# Mutating a minibinder against a MarR family regulator

The starting design was an 81-residue minibinder that rested its third and fourth helices, and the loop after them, against a MarR family DNA-binding transcriptional regulator from Pseudomonadota. All structures and binding outcomes here were predicted, and none was measured.

Target sequence: MTDQSTCTEDLNDLPEADERLARLVRLAARGFNRSLQMRLATQNVTFGQWIFFRILWQEDGLSQRELSDRAHLTEPTAHSALTKMEELGYIVRRNIEGNRRRQHAFLTERGWQLRGLLEPLAIEANEVAVEGLTKDEQINLKRSLAKMIRNLEQDEKDAVRRGIRVPPTKGMGV

Starting binder: MDPKELYERLSPEEKRELFAIVAERDPDFRRNFARFALRLAHEEGLDEEEAAEKEPEYQDRFLALQVQYPYRSYLEAFLRR

In silico complex, binder last:
Amino acid sequence: MTDQSTCTEDLNDLPEADERLARLVRLAARGFNRSLQMRLATQNVTFGQWIFFRILWQEDGLSQRELSDRAHLTEPTAHSALTKMEELGYIVRRNIEGNRRRQHAFLTERGWQLRGLLEPLAIEANEVAVEGLTKDEQINLKRSLAKMIRNLEQDEKDAVRRGIRVPPTKGMGV
Amino acid sequence: MDPKELYERLSPEEKRELFAIVAERDPDFRRNFARFALRLAHEEGLDEEEAAEKEPEYQDRFLALQVQYPYRSYLEAFLRR
């Protein structure tokens, strides 16, 4: 029995097949982000602002610390982004219950209105990315990614248990 | 037809009923509405009694902002009954 497929696969070579899975994931993540950014730009919304919109549409009125934690950004980076969003009229920041040390961000009516414009753009970017994949392929891909995420989370926990320094997640935003 | 246009054709009673349905089933909607209404009442300088009188207006404004997404399915189901 001979391997007859090598020549045909060379003609249909997929250069991605030679890449480590981690590199393909990073390239796909970059592509997702760029596709979304292109669409958000039509509404003059940056990717950084999108991250905070997504969080606040789910749960409005979060503190700056809560927002930076959920966005995986440093507090100064989150502060800078939130200040810009307030200048643009997307949020207002208020102290709650007299706690002057912690301000909470609340969506304005404009910020809530943008949900109806921006969420569909994110859905569309995802649909473009998965074009040509069957439903089963998409389900299997989600399962594989979820397993990989859990494995890497466990690896980090194991590293902490062994006393290995784990870098902070700042600047990774998602 | 545009979900916003469909929503705006509802009577005030229908809008309150739809709001109640969404609020019953979606805790995030309830929490976010409470924060939305509190912010508006504060900006308008209203006391508790005045804010309570404005609540139907605040409900309409809040739901209208989101019938396109994510509460389109609730509007569609409501219109079919």

The binder's Asn32, Phe36, Phe62, Leu65 and Gln66 gathered around target Trp112. Helix 3 made hydrogen bonds to the target backbone at Trp57, Gln58, Asp60 and Leu107, while Arg61 on helix 4 formed a salt bridge with target Glu109. In the binder's loop, Tyr69 and Pro70 lay along the target helix bearing Arg115 and Glu119. This design was the first incumbent, the running best on which mutations were made and judged.

## Mutant 1: arginine 35 to alanine

Changing arginine 35 to alanine in helix 3 was computed to be neutral, and the incumbent stayed. Alanine kept the contact with target Phe106 but gave up the packing and backbone hydrogen bond at Asp60. Binder Arg31 gained a salt bridge to target Glu59, which may have compensated.

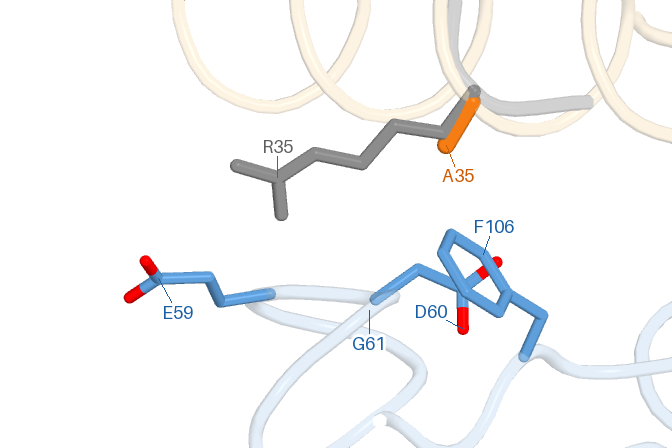
Arginine 35 (gray) to alanine (orange), with target Glu59, Asp60 and Phe106 in blue. Throughout, dashed lines are the polar contacts of just the one model drawn; a bond that most other predictions lack is treated as absent in the text.

## Mutant 2: proline 70 to valine

The loop mutation proline 70 to valine was computed to be unfavorable. Proline had rested against target Arg115, and with valine the binder could not be placed reliably. Proline's ring restricts the backbone, so it may have held the loop in a useful shape.

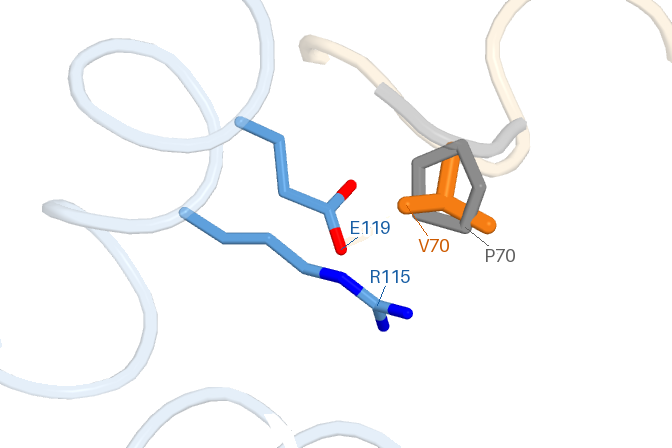
Proline 70 to valine, beside target Arg115 and Glu119.

## Mutant 3: alanine 23 to glutamate, phenylalanine 36 to tyrosine, arginine 39 to tyrosine

Together these mutations made no appreciable computed difference and were not kept. The binder did, however, sit differently. Its residue 36 moved from target Glu109 and Trp112 to Gly116 and Leu117, and residue 39 left target Phe106 and Leu107 for Gly116, Glu119 and Pro120. Position 23, in helix 2, had no lasting contact in either arrangement.

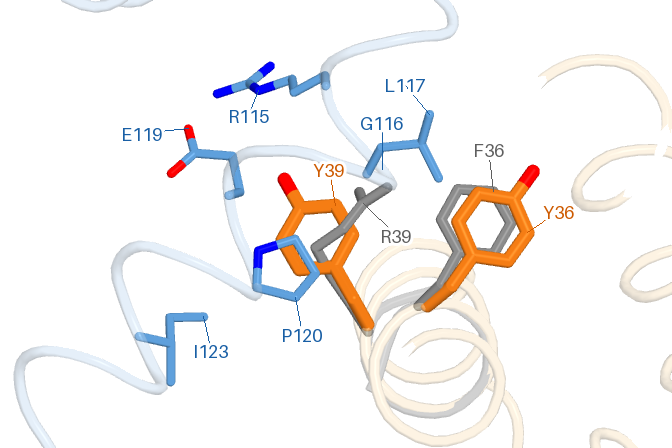
Phenylalanine 36 and arginine 39 to tyrosine near target Gly116, Leu117, Glu119 and Pro120, with the old binder overlaid on the new pose.

## Mutant 4: aspartate 28 to histidine, arginine 39 to lysine, tyrosine 69 to aspartate

This combination was computed to be strongly unfavorable, and no dependable complex emerged. Binder Asp28 had hydrogen-bonded to target Gln58, Arg39 to the target's Leu107 backbone, and Tyr69 had touched target Glu119 and Ile123. An aspartate near Glu119 could be repelled, but the three effects could not be separated.

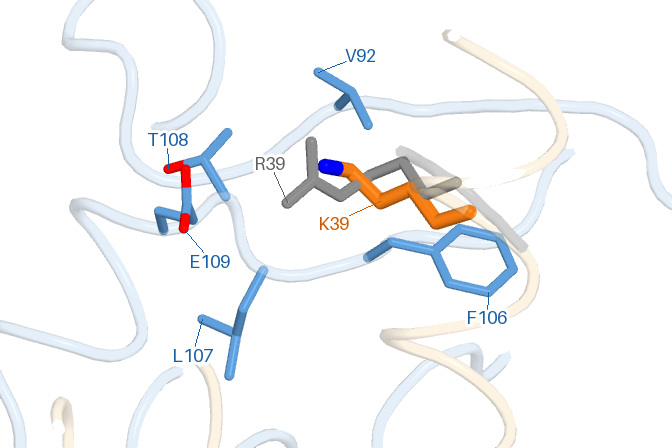
Arginine 39 to lysine, with target Val92, Phe106 and Leu107.

## Mutant 5: aspartate 28 to glutamate, arginine 35 to tyrosine, glutamine 66 to asparagine

The computed effect of these three was also very unfavorable. The original side chains had donated or accepted hydrogen bonds at target Gln58, Asp60 and Arg115, respectively, and the mutant found no convincing placement. Glutamate and asparagine preserve chemistry but alter reach, which may have mattered alongside the bulky new ring.

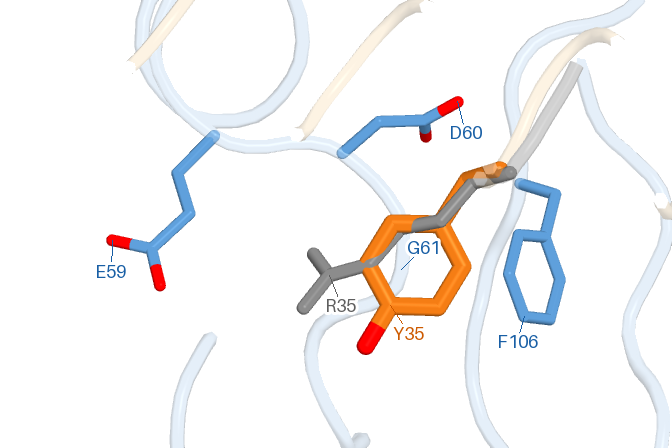
Arginine 35 to tyrosine, near target Glu59, Asp60 and Phe106.

## Mutant 6: aspartate 28 to valine, histidine 42 to tyrosine

This pair in helix 3 was computed to be favorable and became the incumbent. Val28 exchanged the hydrogen bond to target Gln58 for a packing contact. Where His42 had only grazed target Arg94, Tyr42 lay against Arg94 and Ile96 and hydrogen-bonded to the Asn95 backbone. The longer aromatic side chain plausibly helped by extending the interface along the target's strand, although neither mutation was tested alone.

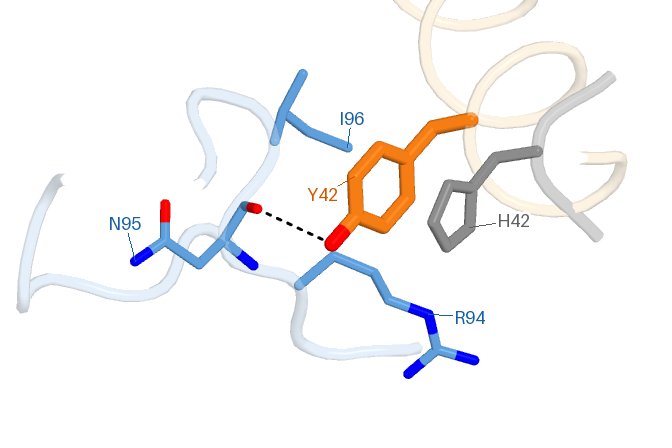
Histidine 42 to tyrosine, with target Arg94, Asn95 and Ile96.

## Mutant 7: leucine 38 to proline

Leucine 38 to proline was computed to be about neutral and was not carried forward. The leucine had touched target Ile96, whereas proline made no persistent contact. That packing appeared dispensable, and helix 3 tolerated a residue that often disrupts helices.

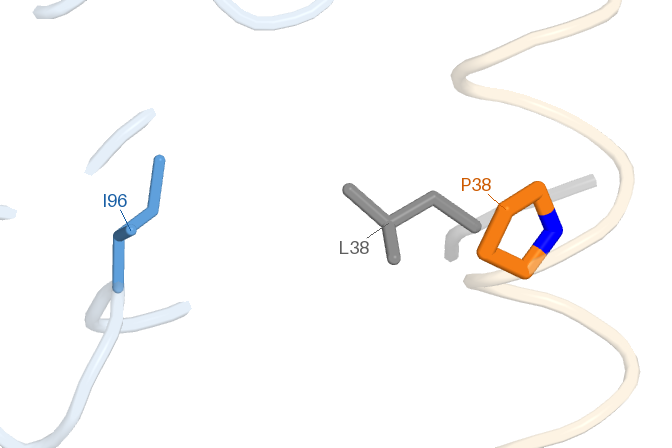
Leucine 38 to proline, beside target Ile96.

## Mutant 8: arginine 61 to asparagine

On its own, arginine 61 to asparagine was computed to be highly unfavorable. The arginine had linked helix 4 to target Glu109 through a salt bridge, and without it the binder had no well-defined position. Asparagine is short and uncharged, suggesting that reach, positive charge or both mattered here.

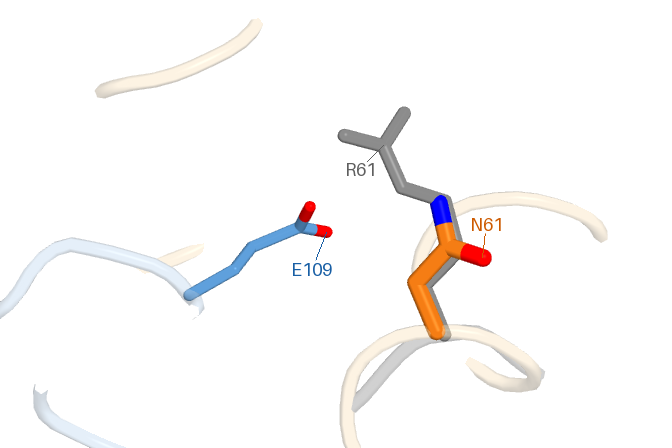
Arginine 61 to asparagine, with target Glu109.

## Mutant 9: glutamine 66 to asparagine

Shortening glutamine 66 to asparagine in helix 4 was computed to be unfavorable. The side chain still met target Trp112 but lost its hydrogen bond to Arg115. With one methylene fewer, the amide probably fell short.

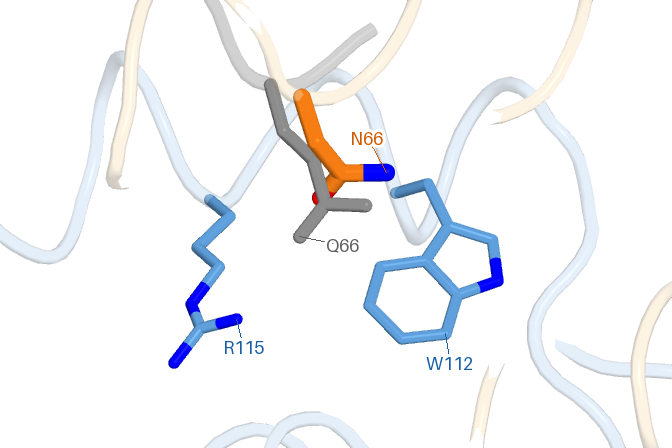
Glutamine 66 to asparagine, near target Trp112 and Arg115.

## Mutant 10: arginine 35 to tyrosine, leucine 38 to isoleucine, arginine 61 to tyrosine

A strongly unfavorable result was computed for this set, with no trustworthy docking arrangement. Binder Arg35 and Arg61 had formed salt bridges with target Glu59 and Glu109, and Leu38 had contacted target Ile96. Removing two positive charges opposite acidic residues was a likely cause, though each mutation's share was unknown.

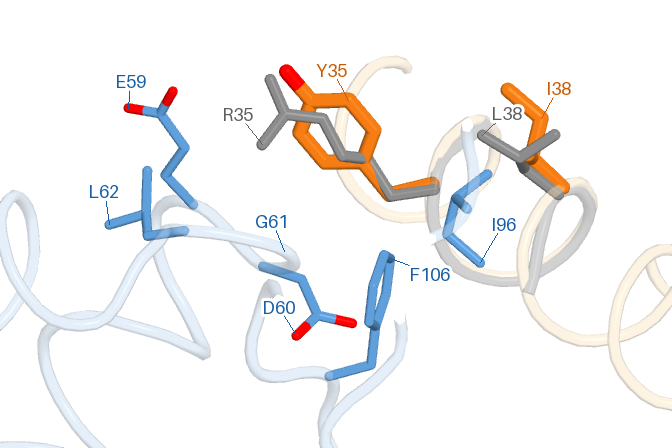
Arginine 35 to tyrosine and leucine 38 to isoleucine, with target Glu59, Asp60, Ile96 and Phe106.

## Mutant 11: proline 70 to aspartate

Proline 70 to aspartate was computed to be unfavorable, despite a new salt bridge to target Arg115 and a hydrogen bond to Gln58. Binder Arg31 and Tyr69 also gained contacts with target Glu59 and Arg115. However, binder Val28 came away from Gln58, and Arg31 and Asn32 lost their bonds to the target backbone at Gln58 and Trp57. The gains apparently did not repay the loss of proline and the disturbance to helix 3.

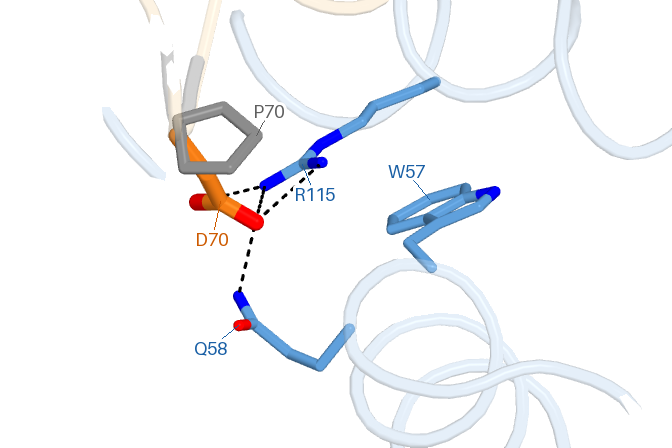
Proline 70 to aspartate near target Trp57, Gln58 and Arg115, with the old binder overlaid on the new pose.

## Mutant 12: valine 22 to isoleucine, arginine 25 to glutamate, aspartate 47 to serine

These mutations were computed to be favorable, and all three passed into the incumbent. Positions 22 and 25 lay in helix 2 and position 47 in a loop, and none engaged the target consistently before or after. The contacts did not explain the gain.

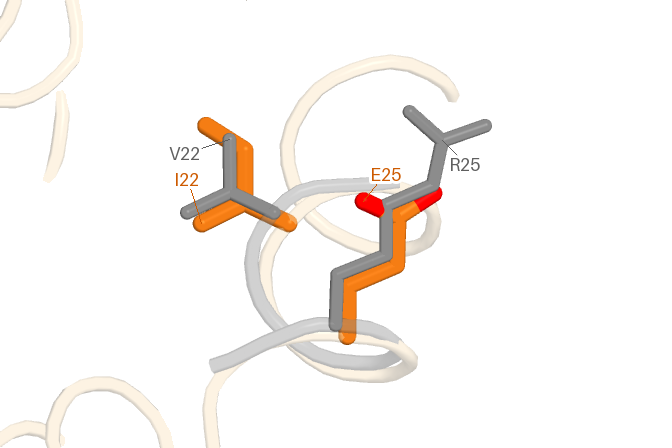
Valine 22 to isoleucine and arginine 25 to glutamate, with no target residue close enough to draw.

## Mutant 13: valine 28 to alanine, asparagine 32 to glutamine, glutamine 66 to lysine

This trio was computed to be severely unfavorable and left the binder's placement uncertain. Binder Val28 had touched target Gln58, while Asn32 and Gln66 had flanked target Trp112, with Asn32 also bonding to the Trp57 and Asp60 backbone. A longer amide may have spoiled that geometry, and Lys66 may have been repelled by target Arg115.

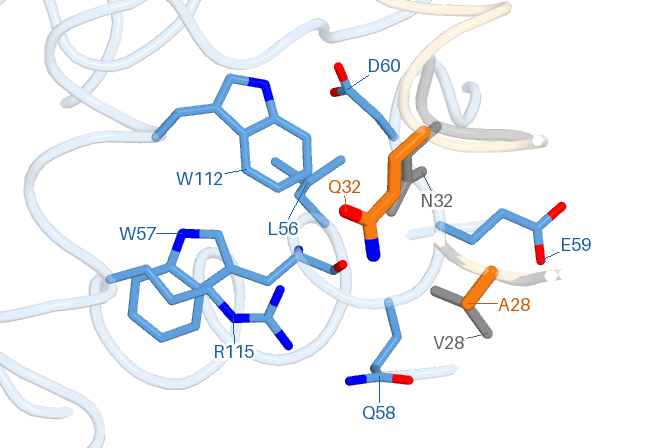
Asparagine 32 to glutamine and valine 28 to alanine, with target Trp57, Gln58, Asp60 and Trp112.

## Mutant 14: arginine 39 to tyrosine, leucine 65 to phenylalanine, proline 70 to alanine

The three changes were computed to be very unfavorable, yielding no credible complex. Binder Arg39 had lain across target Val92, Ile96 and Phe106 while bonding to the Leu107 backbone, and binder Leu65 had fitted against target Glu109, Trp112 and Gln113. Rigid rings may have suited those spaces poorly, and the binder also lost its proline beside target Arg115.

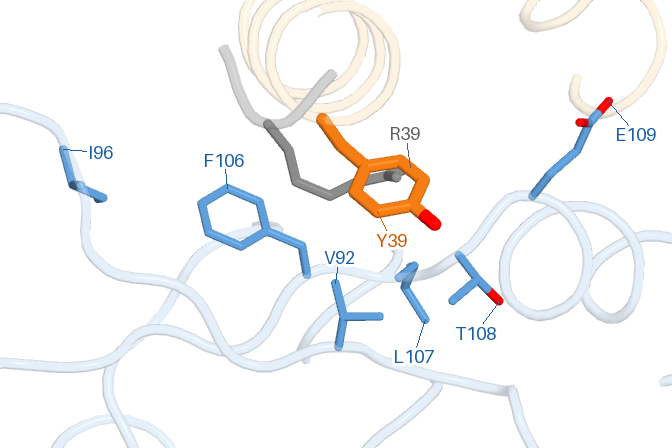
Arginine 39 to tyrosine, among target Val92, Ile96, Phe106 and Leu107.

## Mutant 15: tyrosine 42 to arginine

Tyrosine 42 to arginine was computed to be strongly unfavorable. Tyrosine had covered target Arg94, Asn95 and Ile96, but arginine only brushed the last two. Binder Leu38 and Arg39 also lost touch with target Ile96 and Val92, respectively. Putting a positive charge in place of a ring beside Arg94 probably loosened this end of helix 3.

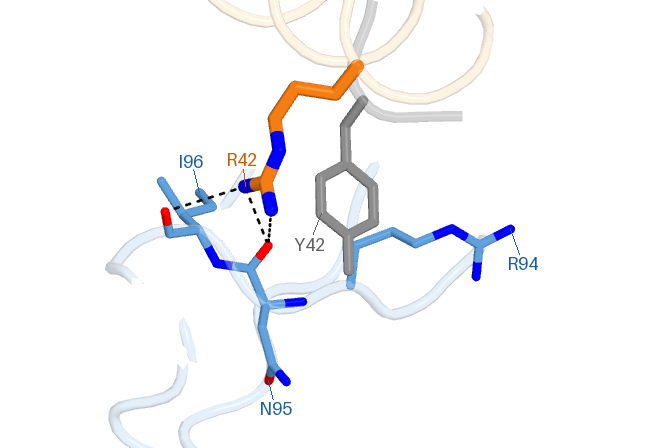
Tyrosine 42 to arginine, with target Arg94, Asn95 and Ile96.

## Mutant 16: arginine 39 to leucine, arginine 61 to tyrosine

Replacing both arginines was computed to be highly unfavorable. Leu39 still met target Val92 and Phe106, but lost Ile96 and the hydrogen bond to the Leu107 backbone. Tyr61 leaned on target Glu109 and hydrogen-bonded to it in place of the salt bridge, and binder Val28 parted from target Gln58. Neutral replacements seemed unable to do the arginines' combined work.

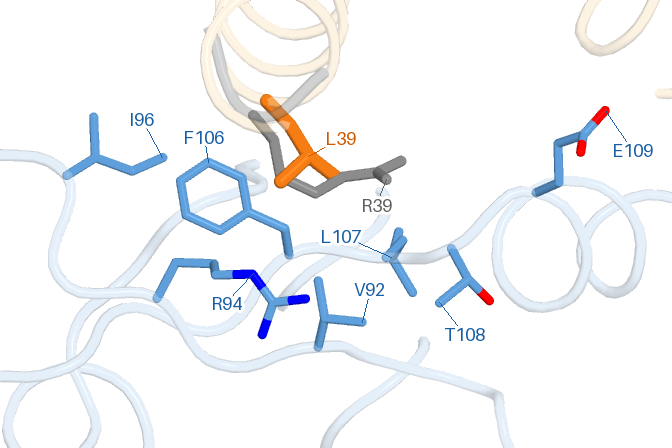
Arginine 39 to leucine, near target Val92, Phe106 and Leu107.

## Mutant 17: alanine 34 to proline

Alanine 34 to proline in helix 3 was computed to be favorable and was kept. Neither residue held a contact with the target. Elsewhere, binder Tyr69 gained a hydrogen bond to target Glu119, while Leu38 and Tyr42 drew away from target Ile96. Proline may have subtly reshaped the helix, but the contacts gave no direct explanation.

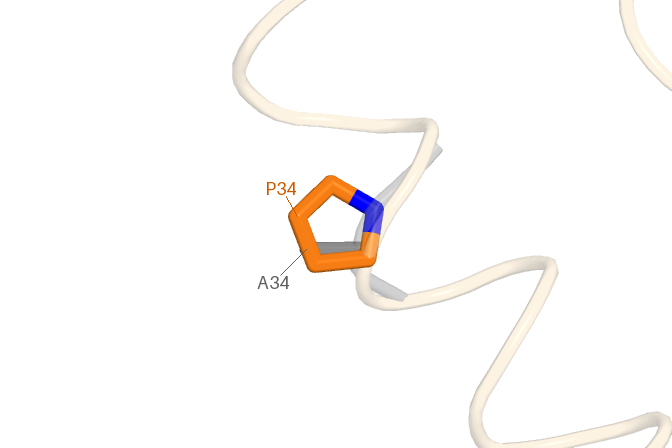
Alanine 34 to proline, with no target residue near enough to show.

## The final design and what the target wants

Mutant 17 was the best design overall, computed to be far more favorable than the start. It carried valine 22 to isoleucine, arginine 25 to glutamate, aspartate 28 to valine, alanine 34 to proline, histidine 42 to tyrosine and aspartate 47 to serine.

Final binder: MDPKELYERLSPEEKRELFAIIAEEDPVFRRNFPRFALRLAYEEGLSEEEAAEKEPEYQDRFLALQVQYPYRSYLEAFLRR

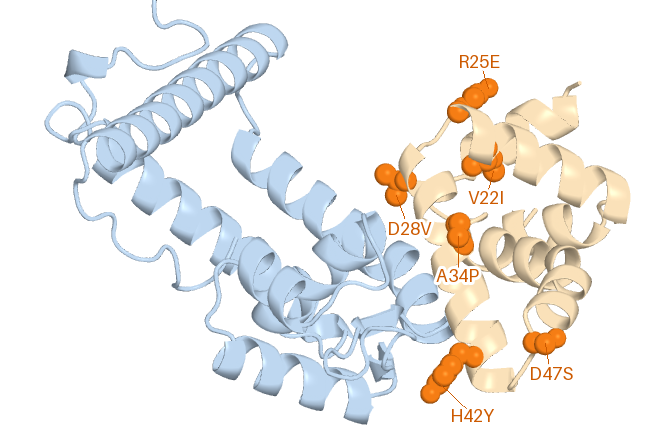
The final complex, with the target pale blue, the binder pale orange and side chains that differ from the start as orange spheres.

The predictions favored a binder that surrounded target Trp112 with aromatic and amide side chains, here Phe36, Phe62, Asn32 and Gln66. Around that center, single mutations supported four binder choices: a long, positive arginine at 61 for target Glu109, an aromatic tyrosine at 42 against target Arg94, a rigid proline at 70 beside target Arg115, and glutamine over asparagine at 66. The final model did not retain the Gln66 hydrogen bond to Arg115, so that bond may not be the whole reason for the last preference.

In the favored design, binder Arg31, Asn32, Arg35 and Arg39 bonded to the target backbone, Glu43 paired with target Arg94, and Tyr69 bonded to target Glu119. Support for keeping Asn32, Arg39 and Tyr69 came only from combined mutations, while Arg35 and Leu38 each tolerated a single substitution.

The predictions argued against removing the charge at 61, placing arginine at 42, replacing Pro70, or changing several established contacts at once, which was neutral at best. An added salt bridge did not help when backbone hydrogen bonds were lost with it, whereas some favorable mutations lay at positions with no lasting target contact.